The starting design was a 63-residue minibinder modelled against a protein from fabids, the erythromycin biosynthesis protein CIII-like C-terminal domain-containing protein, possibly just one domain of it.

Target sequence: MQNSMIPYQWLFPRCAAAIHHGGSGSTAAALHAGIPQVLCPFILDQFYWAEKMYWIGVSPEPLNRSHLIPDKLDDASISMAAKVLSRAINDALSQNIKARALEIAERISLEDGVMEAVKILKQEMNCSC

Starting binder sequence: QIEGSFRSKSGFYAEYSRVGGRLEPTLFVERPEDDPDFLVSEDVVLEALRQFVTLARELEAAQ

Here is the predicted structure of the unmutated complex.
């Protein structure tokens, strides 16, 4: 098996949505990409992020773990997961969710730049030479 | 931590990492840039999930 990485700079402008369990890293990556999300949480932190993303308007109502990784890997379970998941993805593709995801990404980009500049200046001022 | 990736012919890109000892996907829905009304079909999602399951089994067998 060959691991082939697609550059994020090429991939993200072409993505309509991201589907994941709601880990903090995956959630942050989708927010920075400015795309809608569908979250399928199964542990406590993931439920928090799933509720938060729905509240801020970048995802539809959360699904559950089995809709992304079925508990059984037989054809019936995978087909049921695909049915539920396709409806959630199409909900995420609504214009309101798309617009909200882009707005949040722009705000994050501006805030990160300012905070990074402050961090660099503080480090230089603490240097006693 | 991303352990691998694949791209389906039906318009999905998947990355997977190990969470709690299992490979778990993050799926990205690709779309044509000039189609704001783009929607996915159940069949496209089904194909992507089956491709992920197959690849995840191969990755676990290779360990």
């Amino acid at each position: 098996m060959q691991n082939s990485m697609i550059p994020y700079q090429w991939l993200f402008p072409r993505c309509a949505a991201a589907i994941h369990h709601g880990g903090s890293g995956s959630t942050a990556a989708a927010l920075h990409a400015g795309i809608p999300q569908v979250l399928c949480p199964f542990i406590l932190d993931q439920f928090y992020w799933a509720e938060k993303m729905y509240w801020i308007g970048v995802s539809p109502e959360p699904l559950n773990r089995s809709h992304l990784i079925p508990d059984k890997l037989d054809d019936a379970s995978i087909s049921m997961a695909a049915k539920v998941l396709s409806r959630a993805i199409n909900d995420a593709l609504s214009q309101n969710i798309k617009a909200r995801a882009l707005e949040i990404a722009e705000r994050i980009s501006l805030e990160d730049g300012v905070m990074e500049a402050v961090k660099i200046l503080k480090q230089e001022m603490n240097c006693s030479c | 931590q991303i352990e691998g990736s694949f791209r389906s012919k039906s318009g999905f890109y998947a990355e997977y990492s190990r969470v709690g000892g299992r490979l778990e996907p993050t799926l990205f829905v690709e779309r044509p840039e000039d189609d704001p009304d783009f929607l996915v079909s159940e069949d496209v999602v089904l194909e992507a999930l089956r491709q992920f399951v197959t690849l995840a089994r191969e990755l676990e067998a290779a360990q």

The binder's third strand ran alongside a target strand, with Leu27 and Val29 making backbone hydrogen bonds to target Ala16, Ala17 and Ile19. Its second strand lay near the target's N-terminus, while a loop and its helix followed the target helix running from Asp75 to Leu93. All structures were computed, and every effect comes from comparing predicted interfaces rather than from measurement. Residues below are the binder's unless assigned to the target.

## Mutant 1: first strand

The mutation p.Glu3Gln neutralized a residue with no lasting target contact. Predicted binding was essentially unchanged. Gln3 also stayed clear of the target, so the starting design remained the best so far.

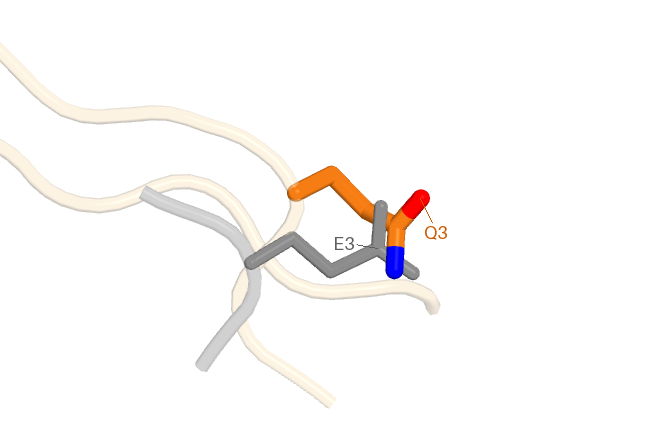
The p.Glu3Gln site has no target residue close enough to draw; close-ups show old side chains gray, new ones orange and target residues blue. Throughout, dashed lines are the polar contacts of just the one model drawn; some don't hold up in repeat predictions, and the text doesn't count them.

## Mutant 2: third strand

Here p.Glu24Asn accompanied p.Leu27Gly. Glu24 had hydrogen-bonded to target His21 and rested against target Phe42 and Ile69; Leu27 had lain against target Ile19 and Leu68. The pair was predicted to weaken binding. Asn24 reached only target His21, and Gly27 kept just the backbone bond, so lost side-chain packing at either site could be responsible.

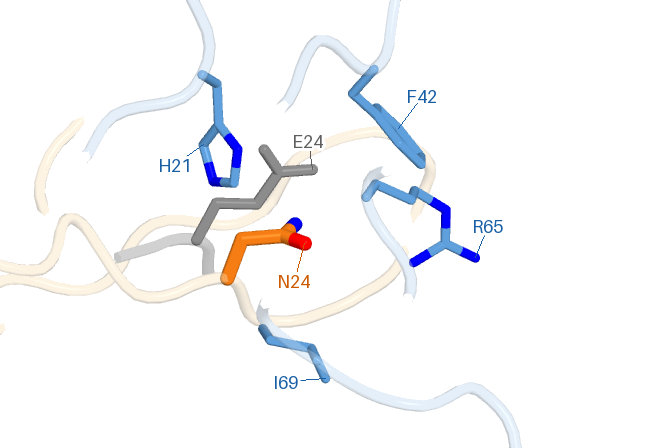
The p.Glu24Asn site with target His21, Phe42, Arg65 and Ile69.

## Mutant 3: second strand and loop

This mutant combined p.Glu15Asp and p.Val40Asp. Glu15 had hydrogen-bonded to target Tyr8, while Val40 had touched target Ser86 and Ile89 and bonded through its backbone to target Asn90. Predicted binding was far weaker, with no reliable placement of the binder. Aspartate may be too short at 15, or too costly to bury beside an isoleucine at 40.

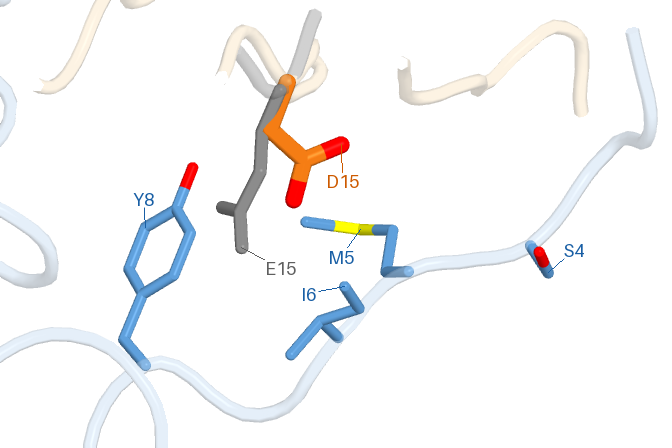
The p.Glu15Asp site with target Met5, Ile6 and Tyr8.

## Mutant 4: two conservative swaps

Both p.Glu3Asp and p.Arg31Lys preserved charge. Glu3 lay away from the interface; Arg31 touched target Ala16 and shared a backbone hydrogen bond with target Arg14. The pair was expected to make little difference and was not kept. Lys31 retained that bond, which needs no particular side chain, and lay along target Arg14 to Ala16.

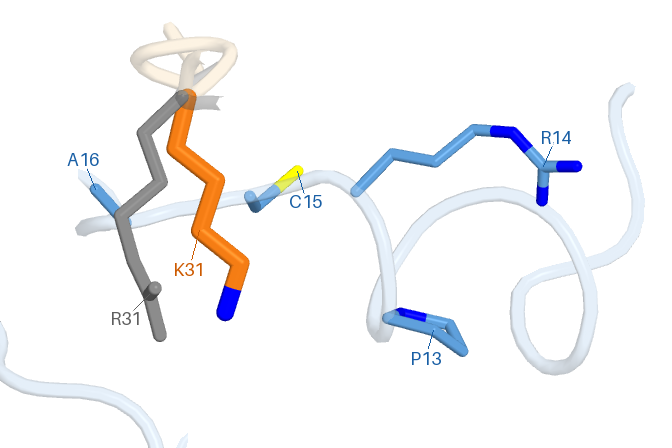
The p.Arg31Lys site with target Arg14, Cys15 and Ala16.

## Mutant 5: position 26

The mutation p.Thr26Ile replaced a threonine resting on target His20. It was predicted to bind about as well and was set aside. Ile26 made the same contact, perhaps because both residues are beta-branched and suit a strand.

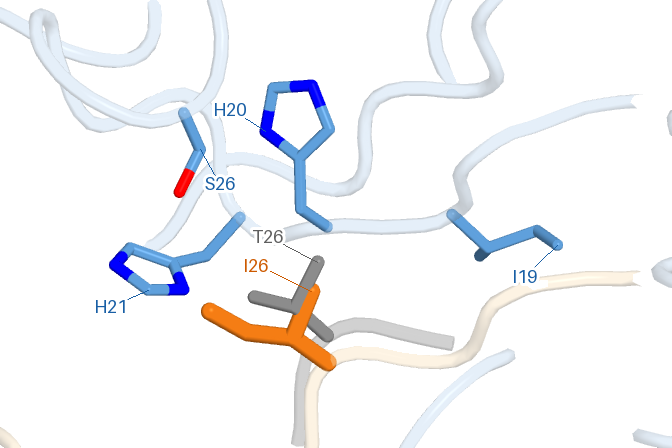
The p.Thr26Ile site with target Ile19, His20 and His21.

## Mutant 6: strands and loop

This mutant carried p.Tyr13Gly, p.Leu27Lys, p.Glu30Gln and p.Val40Thr. On the target, Tyr13 had covered Ile6 and Leu11, Leu27 had met Ile19 and Leu68, Glu30 had grazed Arg14 and Cys15, and Val40 had touched Ser86 and Ile89. The set was expected to hurt greatly. No dependable complex emerged, plausibly because several hydrophobic patches lost their partners at once.

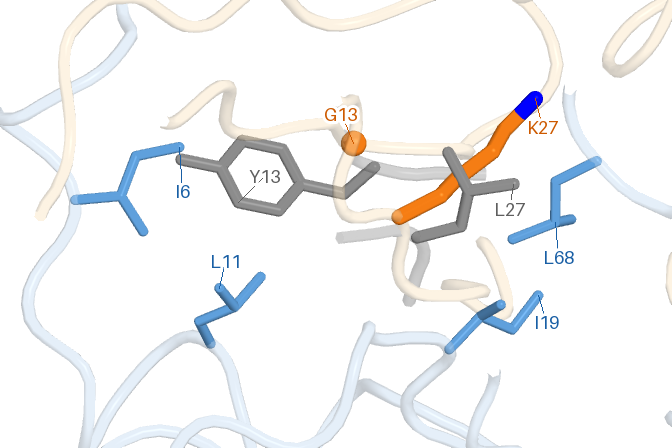
The p.Leu27Lys and p.Tyr13Gly sites with target Ile6, Leu11, Ile19 and Leu68.

## Mutant 7: two valines

The mutations p.Val29Glu and p.Val40Trp altered valines that both contacted target Ile89; Val29 also paired with the target strand. This mutant was predicted to bind far worse, and its position on the target was uncertain. A buried charge at 29 or excess bulk at 40 could explain this.

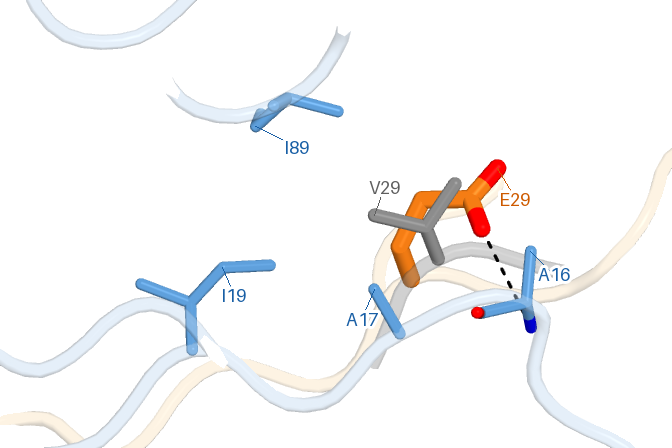
The p.Val29Glu site with target Ala16, Ala17, Ile19 and Ile89.

## Mutant 8: position 39

With p.Leu39Tyr, an aromatic ring replaced a leucine lying against target Asn90. Predicted binding hardly moved, and Leu39 stayed. Tyr39 only brushed that asparagine, suggesting that this contact contributed little.

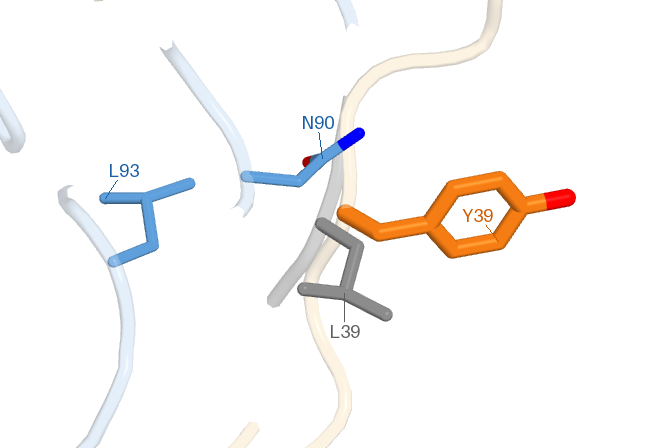
The p.Leu39Tyr site with target Asn90 and Leu93.

## Mutant 9: two helix positions

The mutations p.Val44Ala and p.Ala56Arg changed residues without persistent target contacts. Together they were predicted to strengthen binding, giving a new best design so far. Ala44 stayed off the interface, but Arg56 reached target Ile69, and Arg22 no longer sat near the like-charged target Arg65. Arginine's long aliphatic stem may have added useful packing, though neither mutation was tested alone.

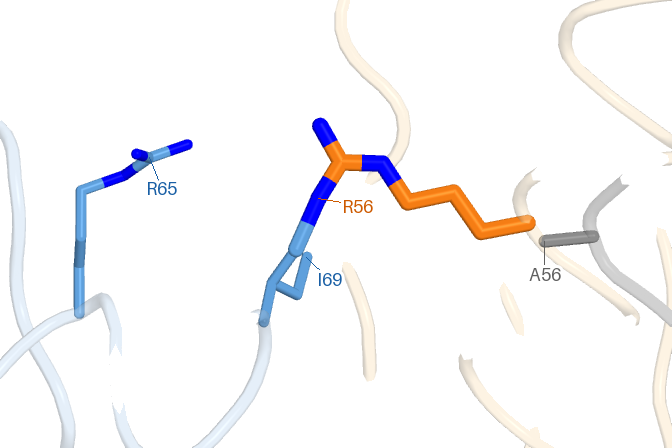
The p.Ala56Arg site with target Arg65 and Ile69.

## Mutant 10: N-terminus, loop and helix

Next came p.Ile2Val, p.Glu3Leu, p.Arg31Lys and p.Val45Ala. In the best design so far, Ile2 touched target Met5, Glu3 was free, Arg31 lay along target Arg14 to Ala16, and Val45 met target Ala82, Leu85 and Ser86. The combination was expected to help, and all four were carried forward.

Val2 and Leu3 made no lasting contact, Lys31 kept its backbone bond, and Ala45 still met target Ala82 and Ser86. Elsewhere, Val19 reached target Phe42 and Arg22 formed a salt bridge with target Asp71. The binder may have settled differently, but no single mutation can be credited.

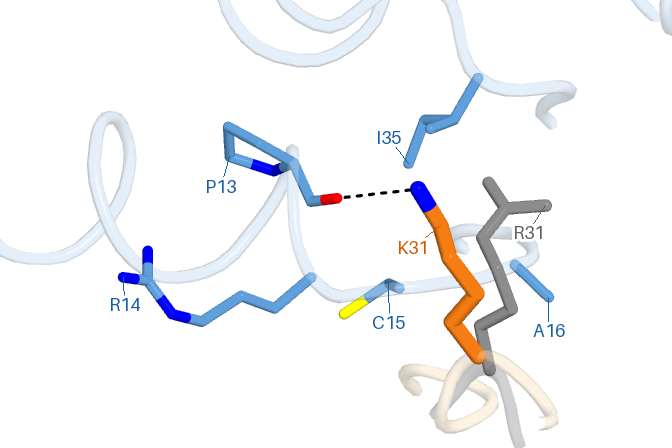
The p.Arg31Lys site with target Arg14, Cys15, Ala16 and Ile35.

## Mutant 11: strand and helix

This mutant paired p.Thr26Asn, beside target His20, with p.Ala45Gly, facing target Ala82 and Ser86. Predicted binding was much weaker. Asn26 gained a hydrogen bond to target Tyr8, but Gly45 scarcely reached target Ala82, and salt bridges from Arg22 and Glu24 disappeared. Glycine may have loosened the helix, and asparagine suits a strand less well than threonine.

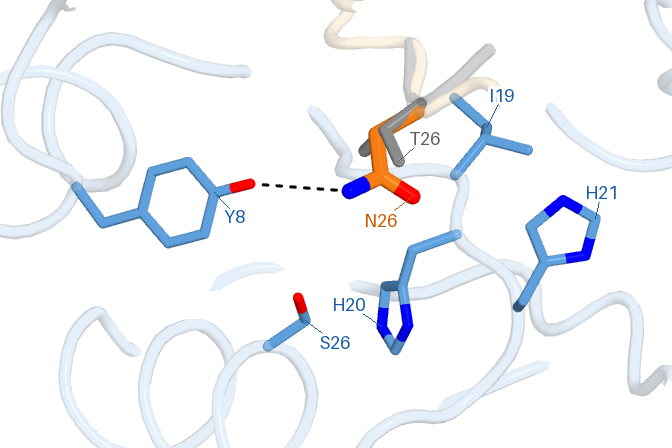
The p.Thr26Asn site with target Tyr8, His20 and His21.

## Mutant 12: position 52

The mutation p.Phe52Ser removed a ring that leaned on target Ile69. It was predicted to bind better and became the best design so far. Ser52 only skimmed target Leu68, but Leu27 and Leu49 now both packed against that leucine. The ring had perhaps kept these neighbors from seating closely.

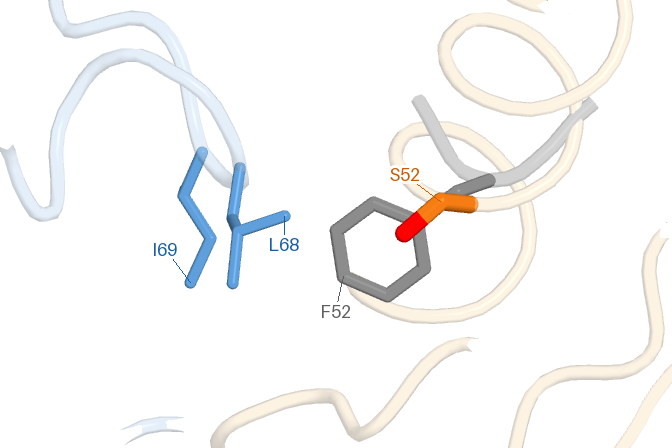
The p.Phe52Ser site with target Leu68 and Ile69.

## Mutant 13: position 15

With p.Glu15Leu, a hydrophobic residue replaced the glutamate hydrogen-bonded to target Tyr8. The swap was expected to hurt. Leu15 touched the tyrosine but could not accept a hydrogen bond, so this site probably prefers a polar partner with enough reach.

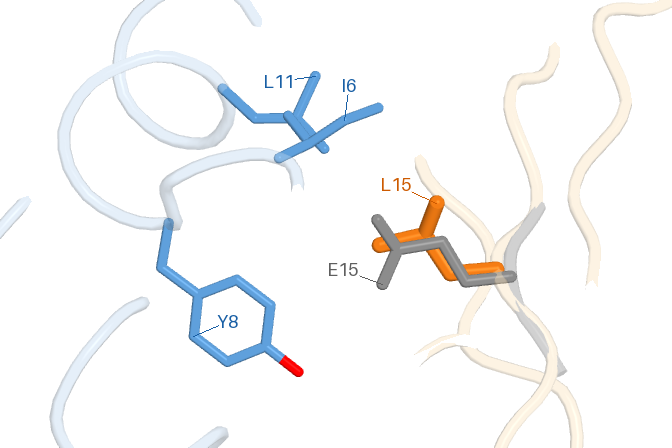
The p.Glu15Leu site with target Ile6, Tyr8 and Leu11.

## Mutant 14: loop and helix

Here p.Val40Glu joined p.Arg56Val. Val40 had contacted target Ile89 and Asn90; Arg56 had rested on target Ile69, near target Arg65. The pair was predicted to weaken binding sharply. Glu40 shifted to target Leu93, losing the backbone bond, and Val56 lost touch with the target. Any relief from charge repulsion apparently failed to offset these losses.

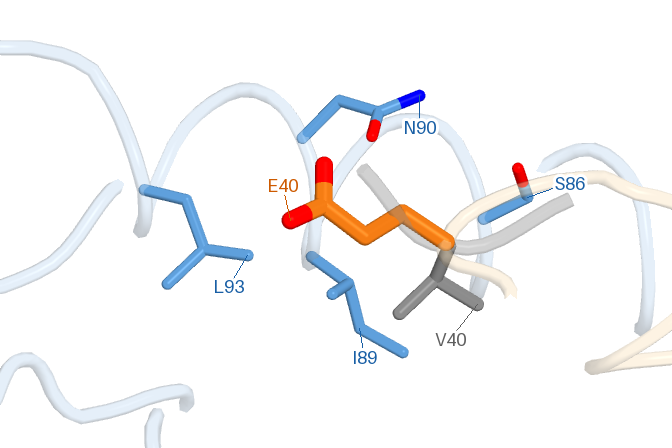
The p.Val40Glu site with target Ser86, Ile89, Asn90 and Leu93.

## Mutant 15: position 42

The mutation p.Glu42Asp shortened an acidic residue lying against target Ala82 and Lys83. Predicted binding was about the same, so Glu42 remained. Asp42 still touched the lysine and traded the alanine contact for a hydrogen bond to target Ser86, seemingly an even exchange.

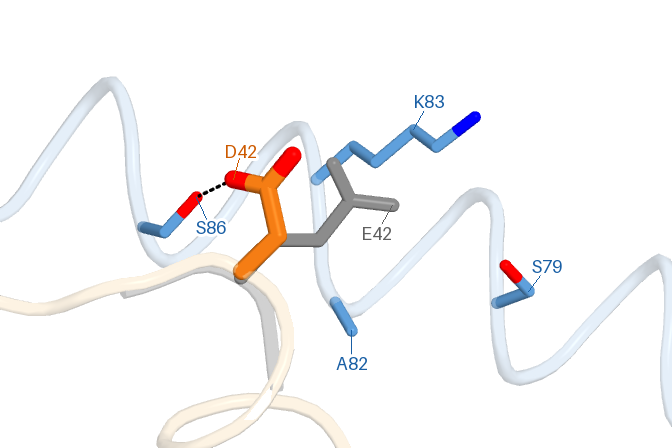
The p.Glu42Asp site with target Ala82, Lys83 and Ser86.

## Mutant 16: loop and both helix ends

This mutant combined p.Val40Glu, p.Ser41Asp, p.Glu42Ser and p.Arg56Ala. On the target, Val40 had met Ile89 and Asn90, Ser41 had brushed Ser86, Glu42 had touched Ala82 and Lys83, and Arg56 had reached Ile69. It was predicted to bind much worse. Glu40 and Ser42 made only glancing contact, and Asp41 and Ala56 nothing lasting, which suggests a weakened grip at both ends of the helix.

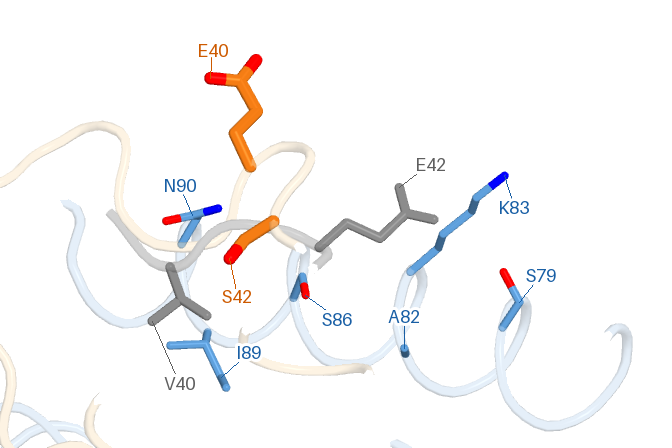
The p.Glu42Ser and p.Val40Glu sites with target Ala82, Lys83, Ser86, Ile89 and Asn90.

## Mutant 17: along the helix

The mutations p.Leu49Phe and p.Arg56Ile came together. Leu49 had nestled among target Leu68, Ala81, Ala82 and Leu85, while Arg56 lay on target Ile69. They were expected to hurt badly. Phe49 exchanged target Leu68 for target Ile78, and Ile56 only grazed target Ile69 and Leu73. The ring may have displaced the helix, or isoleucine may have lacked the reach.

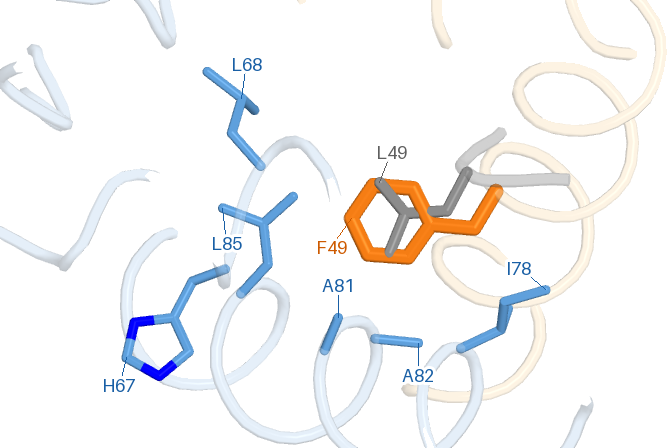
The p.Leu49Phe site with target Leu68, Ile78, Ala81, Ala82 and Leu85.

## What the target wants

The best design overall was mutant 12, carrying p.Ile2Val, p.Glu3Leu, p.Arg31Lys, p.Val44Ala, p.Val45Ala, p.Phe52Ser and p.Ala56Arg. Its interface was modelled confidently, and its predicted binding was far stronger than the starting design's.

Final binder sequence: QVLGSFRSKSGFYAEYSRVGGRLEPTLFVEKPEDDPDFLVSEDAALEALRQSVTLRRELEAAQ

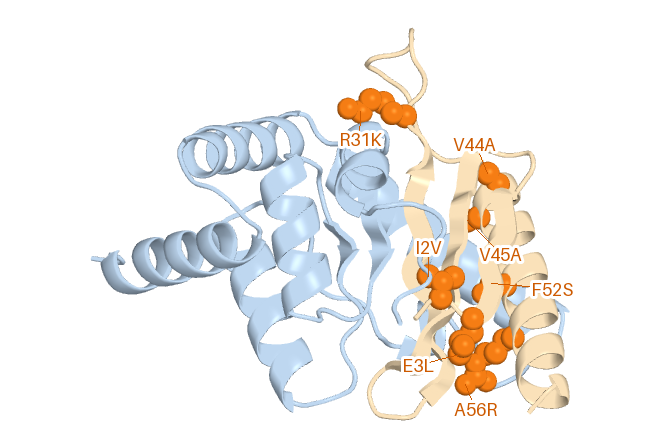
The final complex, with the target pale blue, the binder pale orange and side chains that differ from the start as orange spheres.

The predictions favored a strand paired with target Ala16 to Ile19 and lined with hydrophobic Leu27, Phe28 and Val29, with Tyr13 covering target Ile6 and Leu11. Against the target helix, they favored Val40, Ala45 and Leu49. Among polar residues, they preferred Glu15 for target Tyr8, Glu24 near target His21 and Arg65, and a long Arg56 reaching target Ile69. Positions 3 and 39 appeared tolerant, and either acid served at 42.

Single mutations argued against phenylalanine at 52, where small serine did better, and against leucine at 15. Less certainly, because these came in combinations, the predictions discouraged charge at 27 or 29, glycine at 13, 27 or 45, a ring at 49, shortening Arg56, and every replacement tried for Val40.